The target was acylphosphatase from Parachlamydiales.

Target sequence: MEHSSQDVYEMHAIVKGEVQGVGFRALTRYQAQGLGLRGTVRNLSDGTVEIYAQGSKQRLEELIQKLKEEALPGQIEEASIEYFPIEQCHDDFRILH

Starting nanobody, numbered sequentially along the chain: EVQLVESGGGVVQPGGSLRLSCAASGSIPRIGAMAWYRQAPGKQRELVALINSGGGTFSADSVKGRFTISRVNAKDTVYLQMNSLRPEDTALYYCYMEEIAGGGVYDYWGQGTLVTVSS

The predicted pose of the binder on its target:
């Protein structure tokens, strides 16, 4: 978890598009770790991918931008994003099954 | 039961090259992404390189310019060409494939092939 005088949040994102079976979870973890973010990523049964990520809003927005630009250009059709206070800190970024 | 079988690991001097390969032991109806991960003793398994079904590739920053992933879809096979090897590349290298099935996605992992880079 980043330690900063800036506010930190938990982002909950639901990502729609061609996002399962294309390595999206692996790339999400890689990018999140590089940004110092903690949380989880998993496939949902409806074909979407769910991300929980914890960090500064700037780093959370950067994660989403990197996924759109580097990992899956043109494959993300929609991302539903909400921000919440952190209730339970994660110590790493994991792929859940 | 389908298994992934890696090969091509071994001992090599710094600056050397190795080519890893990985094939499924049976038929996987539709494979999406294929990847290589590695795990050094005492460290977390980390993504090395990934190739999707359309041929797009991604490589970890630590291996960019040195490692190249490729695939042959007709054989359900993925390769990792490793050039300019360094001692920090020493690890157990795992093959990974994602199957696209009807309403879901299944993950397949290999047992690993050891790469040791030392003088």
């Amino acid at each position: 978890m980043e330690h900063s005088s800036q506010d930190v949040y938990e982002m909950h994102a639901i990502v729609k598009g061609e996002v399962q079976g294309v390595g999206f979870r692996a790339l999400t973890r890689y990018q999140a770790q590089g940004l110092g973010l903690r949380g989880t990523v998993r496939n949902l049964s409806d074909g979407t991918v769910e991300i929980y990520a914890q960090g500064s809003k700037q780093r959370l927005e950067e994660l989403i931008q990197k996924l759109k630009e580097e990992a899956l250009p043109g494959q993300i059709e929609e991302a539903s994003i909400e921000y919440f206070p952190i209730e339970q800190c994660h110590d790493d970024f994991r792929i859940l099954h | 039961e389908v298994q992934l079988v890696e090969s091509g690991g071994g001992v090599v001097q710094p600056g050397g090259s190795l080519r890893l390969s990985c094939a499924a032991s049976g038929s996987i109806p539709r494979i999406g992404a294929m990847a290589w991960y590695r795990q050094a003793p005492g460290k977390q398994r980390e993504l090395v390189a990934l190739i999707n079904s359309g041929g797009g590739t991604f490589s970890a920053d630590s291996v960019k310019g040195r490692f190249t992933i490729s695939r042959v879809n007709a054989k359900d096979t993925v390769y990792l060409q490793m050039n300019s090897l360094r001692p920090e590349d020493t690890a157990l290298y795992y093959c990974y494939m994602e199957e696209i099935a009807g309403g879901g996605v299944y993950d397949y992992w290999g047992q690993g092939t050891l790469v040791t880079v030392s003088s």

Every structure and binding effect here was predicted by computation, and nothing was measured.

## Mutant 1: position 107

We begin in the nanobody's CDR3, where D to E at position 107 left predicted binding essentially unchanged. The aspartate had formed a salt bridge with target R25 and a hydrogen bond to target H97. Glutamate, with the same charge on a longer arm, kept only the salt bridge. The starting design remained our reference, the best so far.

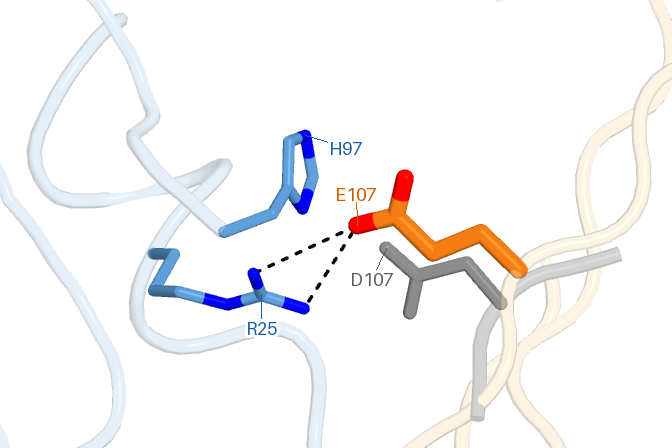
D to E at position 107 beside target R25 and H97, with the old side chain gray, the new one orange and target residues blue. Each close-up shows one of several predicted models, with close polar atoms joined by dashes; a bond that most other predictions lack is treated as absent in the text.

## Mutant 2: positions 56 and 107

G to N at position 56 in CDR2, with D to L at position 107, was predicted to strengthen binding. Neither residue at 56 held a steady contact. Uncharged leucine only grazed target R25 and H97, and the nanobody's E98 also lost its salt bridge to R25. These contacts did not explain the gain, though they suggested that pairing with R25 was dispensable. Both mutations entered the reference.

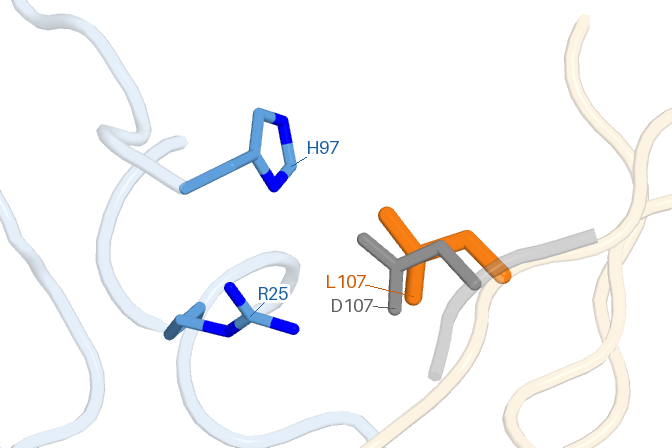
D to L at position 107, near target R25 and H97.

## Mutant 3: positions 52, 58 and 98

Next came N to Q at position 52 and F to L at position 58 in CDR2, plus E to S at position 98 in CDR3. This was a far poorer predicted binder, with no reliable placement on the target. In the reference, N52 had made only glancing contacts, F58 had rested against target L27 and Y30, and E98 had hydrogen-bonded to the backbone of target V22 and G23. Losing the ring or the glutamate's reach could have been responsible, and we kept the reference.

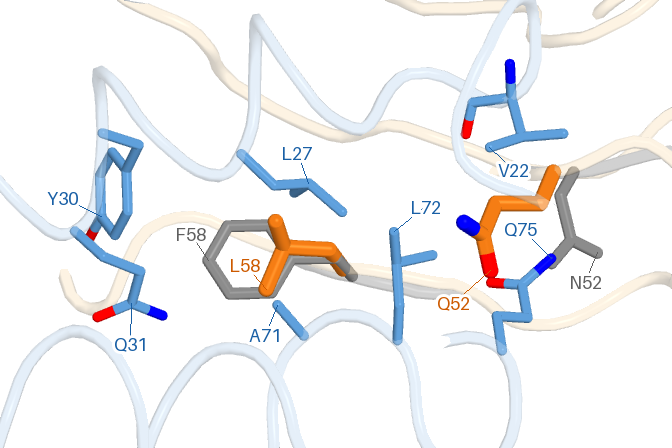
N to Q at position 52 and F to L at position 58, overlaid on the reference pose near target V22, L27 and Y30.

## Mutant 4: positions 105 and 107

With V to Q at position 105 and L to Q at position 107, both in CDR3, the nanobody underperformed in silico. Valine had lain against target Q20 and G21, whereas Q105 merely brushed target H97. Position 107 stayed peripheral. The nanobody's E98 regained its salt bridge and shifted its backbone hydrogen bonding, but I100 lost contact with target G21. Looser packing on that loop probably outweighed the recovered charge pair. Neither mutation was kept.

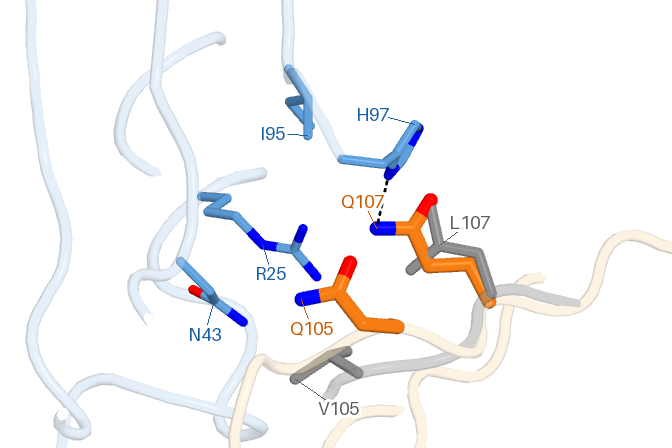
V to Q at position 105 and L to Q at position 107, with the old binder overlaid on the new pose near target R25 and H97.

## Mutant 5: positions 32, 98 and 100

Binding was predicted to weaken sharply with G to A at position 32 in CDR1, E to A at position 98 and I to L at position 100. No dependable pose emerged. All three original residues had been near target G21, and alanine could not supply E98's side-chain hydrogen bonds. The causes could not be separated here, and the reference stood.

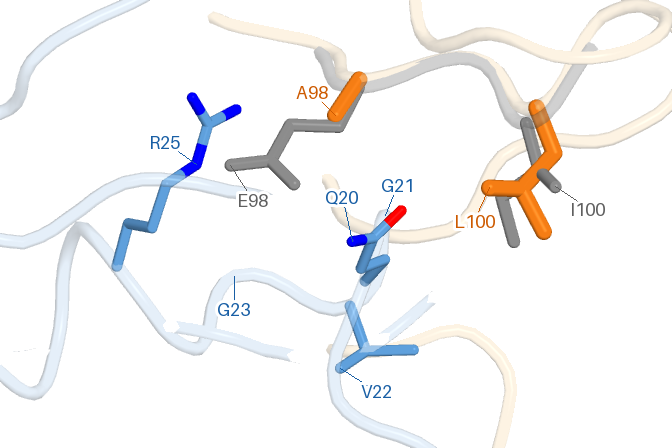
E to A at position 98 and I to L at position 100, overlaid on the reference pose beside target Q20 to G23 and R25.

## Mutant 6: positions 56, 104 and 107

N to G at position 56, G to E at position 104 in CDR3 and L to D at position 107 gave a poorer predicted binder. Positions 56 and 104 had no stable contacts before or after. The nanobody's D107 and E98 both paired with target R25 again, while E98 lost its bond to the backbone of target V22. This mutant undid mutant 2 and added an acid, and the restored salt bridges were apparently not enough. We set it aside.

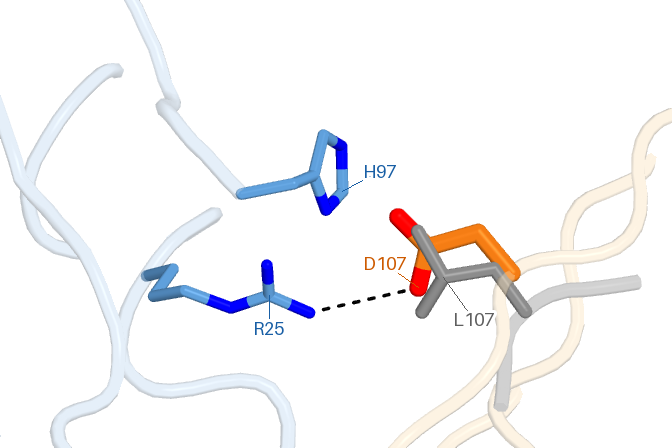
L to D at position 107, alongside target R25 and H97.

## Mutant 7: position 100

On its own, I to L at position 100 was predicted to weaken binding greatly. Leucine still touched target G21, but the nanobody's V105 came away from target Q20 and G21, and E98 lost its bond to the target's V22 backbone. The two side chains are isomers, so shape was the likely issue: isoleucine branches nearer the backbone and may have braced its CDR3 neighbors. Isoleucine stayed.

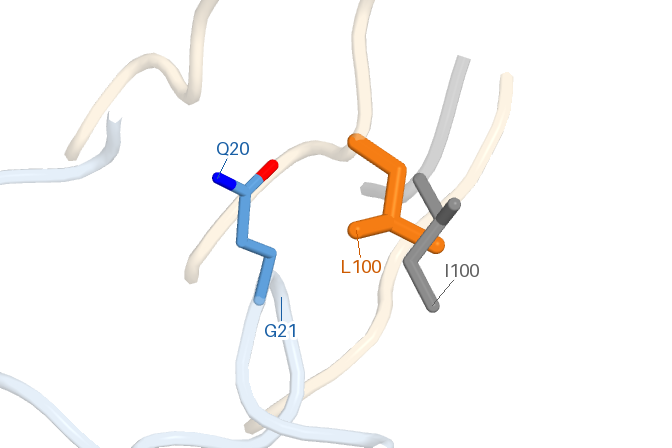
I to L at position 100, next to target Q20 and G21.

## Mutant 8: positions 32 and 100

The pairing of G to K at position 32 with I to F at position 100 underperformed badly in silico. Lysine packed against target V22, which glycine had only skimmed, and phenylalanine lay on target Q20 instead of G21. Meanwhile, the backbone hydrogen bond between the nanobody's A33 and target G21 disappeared. The extra bulk may have pushed the two backbones apart, and neither mutation was retained.

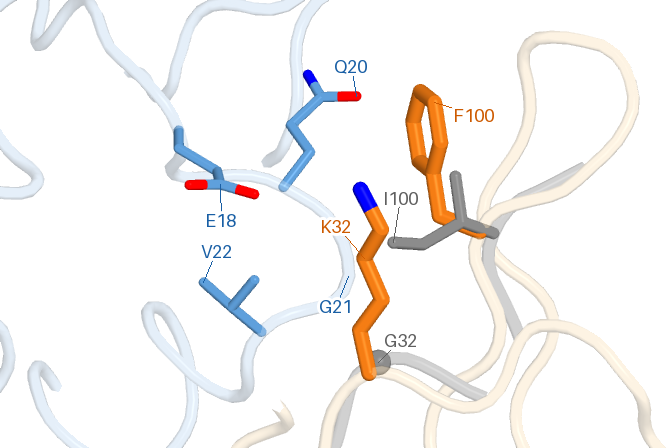
G to K at position 32 and I to F at position 100, with target E18, Q20, G21 and V22.

## Mutant 9: positions 32, 33 and 52

A much poorer predicted binder resulted from G to A at position 32 and A to N at position 33 in CDR1, with N to F at position 52. The nanobody adopted a different pose, giving up A33's hold on target G21 and V22. Now A32 grazed target R38, N33 hydrogen-bonded to target G36 and R38, and F52 lay against a patch including target Q33 and D92. Enlarging CDR1 perhaps spoiled the original fit. The reference was unchanged.

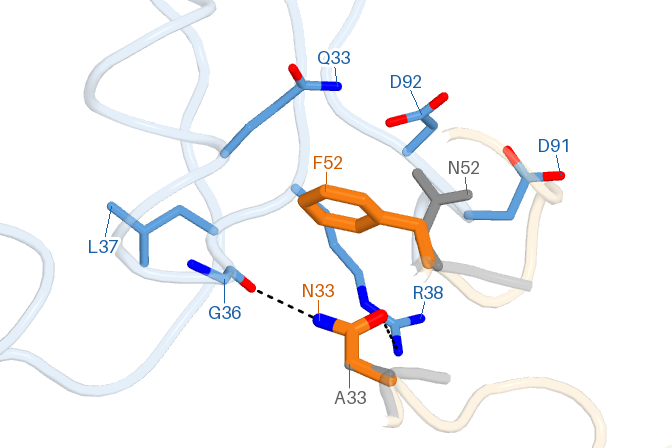
N to F at position 52 and A to N at position 33, with the old binder overlaid on the new pose near target Q33, G36, R38 and D92.

## Mutant 10: positions 33, 52 and 98

A to T at position 33, N to D at position 52 and E to D at position 98 were together predicted to weaken binding severely. The complex could not be modelled with confidence. Branched threonine might have crowded target V22, and the shorter acid at 98 might have fallen short of the target backbone. Those remained guesses, and all three mutations were dropped.

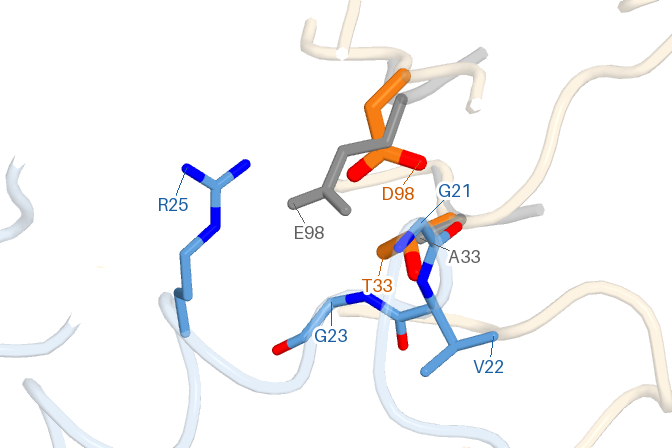
E to D at position 98 and A to T at position 33, overlaid on the reference pose near target G21, V22, G23 and R25.

## Mutant 11: position 54

G to W at position 54, in CDR2, outperformed the reference in silico. Glycine had made no lasting contact. Tryptophan packed against target E18 and Q75 and hydrogen-bonded to E18. Its broad ring, which carries a hydrogen-bond donor, seemed well suited to covering this previously unused polar surface. This single mutation earned the credit and joined the reference.

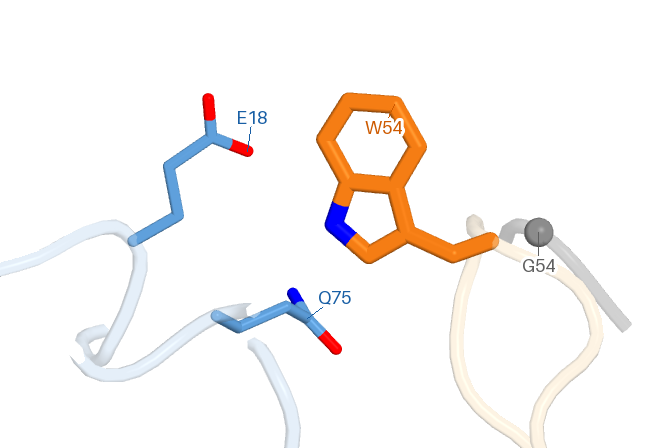
G to W at position 54, with target E18 and Q75.

## Mutant 12: positions 98 and 105

Back in CDR3, E to D at position 98 with V to F at position 105 made a far poorer predicted binder. It found no trustworthy pose. E98 had bonded to the backbone of target V22 and G23, and V105 had fitted against target Q20 and G21. A shortened acid, an oversized ring or both could have disrupted that arrangement, so the reference held.

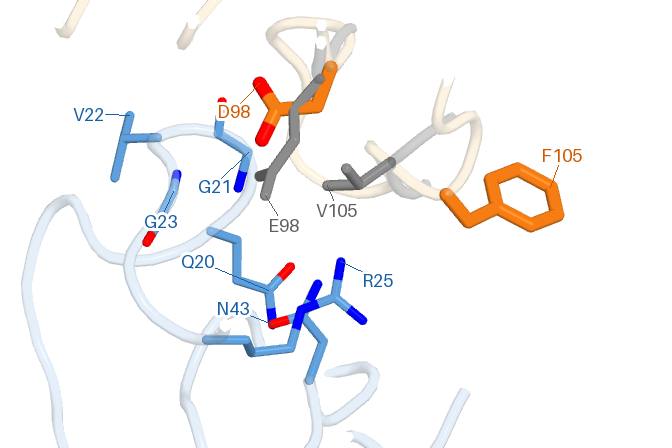
V to F at position 105 and E to D at position 98, overlaid on the reference pose by target Q20 to G23 and R25.

## Mutant 13: positions 52, 53 and 102

N to F at position 52 and S to G at position 53 in CDR2, with G to Y at position 102 in CDR3, were predicted to strengthen binding. Where asparagine had hardly reached the target, F52 packed against target G23, L27 and E70. Unlike the serine before it, G53 formed a backbone hydrogen bond with target V22. Position 102 still made no steady contact.

The nanobody's W54 gained target F24, A71 and the E18 backbone, although L50 lost target L27. CDR2 appeared to settle more closely as a unit, but no one mutation could be credited. All three were carried forward.

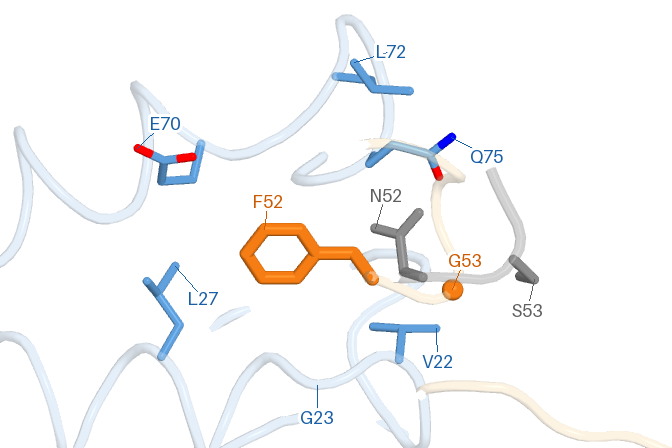
N to F at position 52 and S to G at position 53, among target V22, G23, L27 and E70.

## Mutant 14: positions 50, 52 and 107

The nanobody underperformed heavily in silico with L to N at position 50 in CDR2, F to Y at position 52 and L to I at position 107. Its placement became uncertain. L50 and F52 had both covered target G23, while L107 had been marginal. Putting an amide and a hydroxyl into that nonpolar packing was a plausible cause. We stayed with the reference.

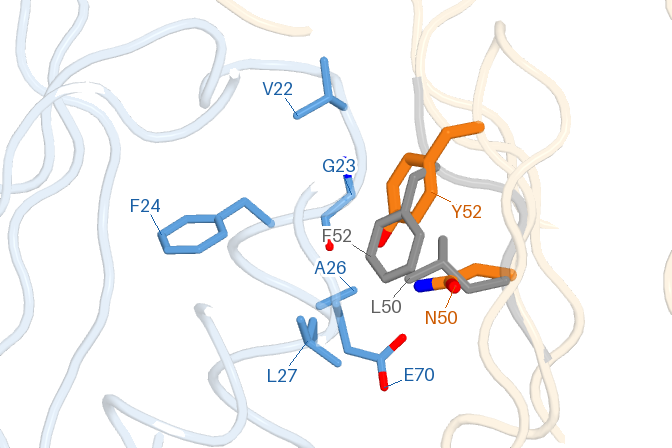
F to Y at position 52 and L to N at position 50, overlaid on the reference pose near target G23, A26, L27 and E70.

## Mutant 15: positions 52, 53 and 54

Three reversions, F to N at position 52, G to S at position 53 and W to G at position 54, were predicted to weaken binding. The aromatic packing and the backbone bonds to target E18 and V22 vanished, leaving N52 just grazing target L72. The nanobody's N56 lost its contacts with target E70 and L72, and F58 also left E70. The remodelled stretch thus seemed to support its neighbors, and we kept it.

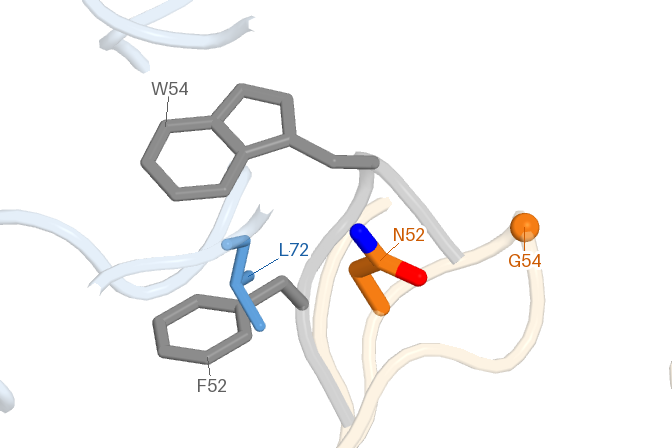
W to G at position 54 and F to N at position 52, with the old binder overlaid on the new pose near target L72.

## Mutant 16: positions 58, 100 and 105

F to Y at position 58, I to M at position 100 and V to P at position 105 produced a much poorer predicted binder. Tyrosine kept the ring's packing and added a hydrogen bond to target Q31, and methionine reached target V22 as well as G21. Proline, however, lay against target H97 instead of Q20 and G21. Elsewhere, the nanobody's Y96 met target A26, and E98 and L107 engaged target R25, while F52 lost target E70. The new contacts may have reflected a distorted CDR3, and none of these mutations was adopted.

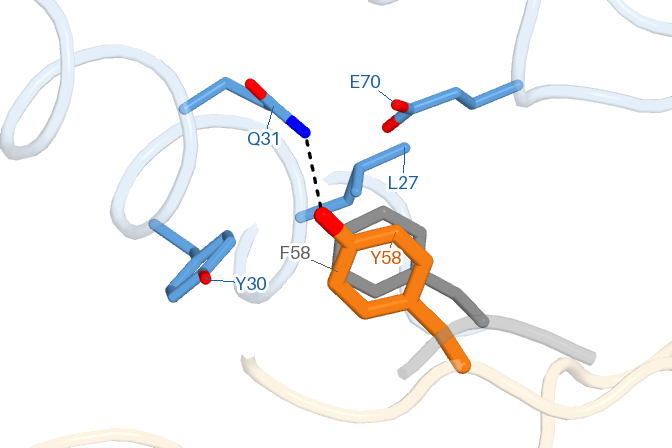
F to Y at position 58, with target L27, Y30, Q31 and E70.

## Mutant 17: position 53

G to A at position 53 was predicted to weaken binding substantially. Alanine preserved the backbone bond to target V22 and added packing there. Yet the nanobody's F52 lost target E70, and W54 lost target F24 and the E18 backbone. Between these rings, even a methyl group apparently disturbed the loop's fit. Glycine stayed.

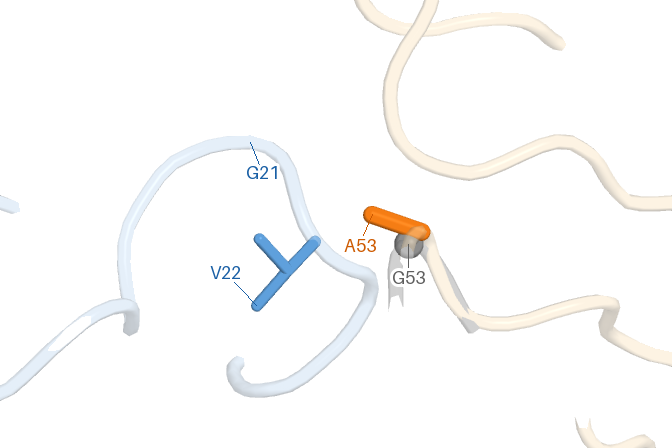
G to A at position 53, beside target G21 and V22.

## What the predictions favored

The best design was mutant 13, a far better predicted binder than the start, with a confidently modelled interface. It had acquired F52, G53, W54, N56, Y102 and L107.

Final sequence: EVQLVESGGGVVQPGGSLRLSCAASGSIPRIGAMAWYRQAPGKQRELVALIFGWGNTFSADSVKGRFTISRVNAKDTVYLQMNSLRPEDTALYYCYMEEIAYGGVYLYWGQGTLVTVSS

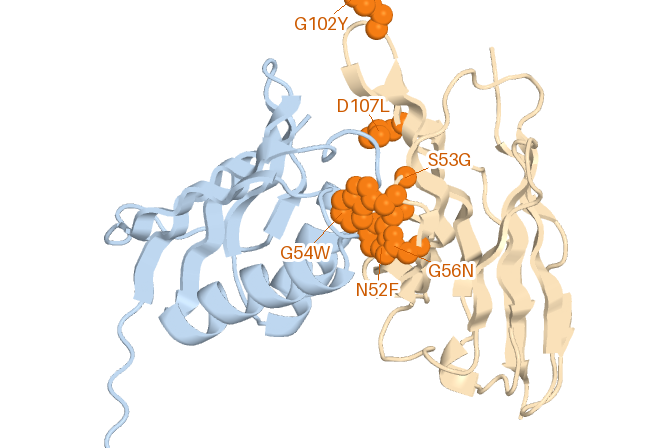
The final complex, with the target pale blue, the binder pale orange and side chains differing from the start as orange spheres.

So what did this target want? The predictions favored a close fit around its Q20 to G23 loop, where glycines leave the backbone accessible. On the nanobody, that meant small residues at 33 and 53 for backbone hydrogen bonds, a glutamate long enough to reach from 98, and branched nonpolar side chains at 100 and 105. Single mutations supported isoleucine over leucine at 100 and glycine over alanine at 53, while the other preferences rested on combined mutations.

Around that loop, the predictions favored broad packing. The nanobody's W54 spanned target E18, F24 and the E70 to Q75 region, L50 and F52 covered target G23, and F52 and F58 met target L27. Framework residues L47, A60 and D61 joined F58 at target Y30.

The changes to avoid appeared to be added bulk at nanobody positions 32, 33 or 53, a shorter side chain at 98, and polar groups at 50 or 105. Salt bridges to target R25 were not required, and extra contacts offered little predicted benefit when they displaced the neighbors that held the loop.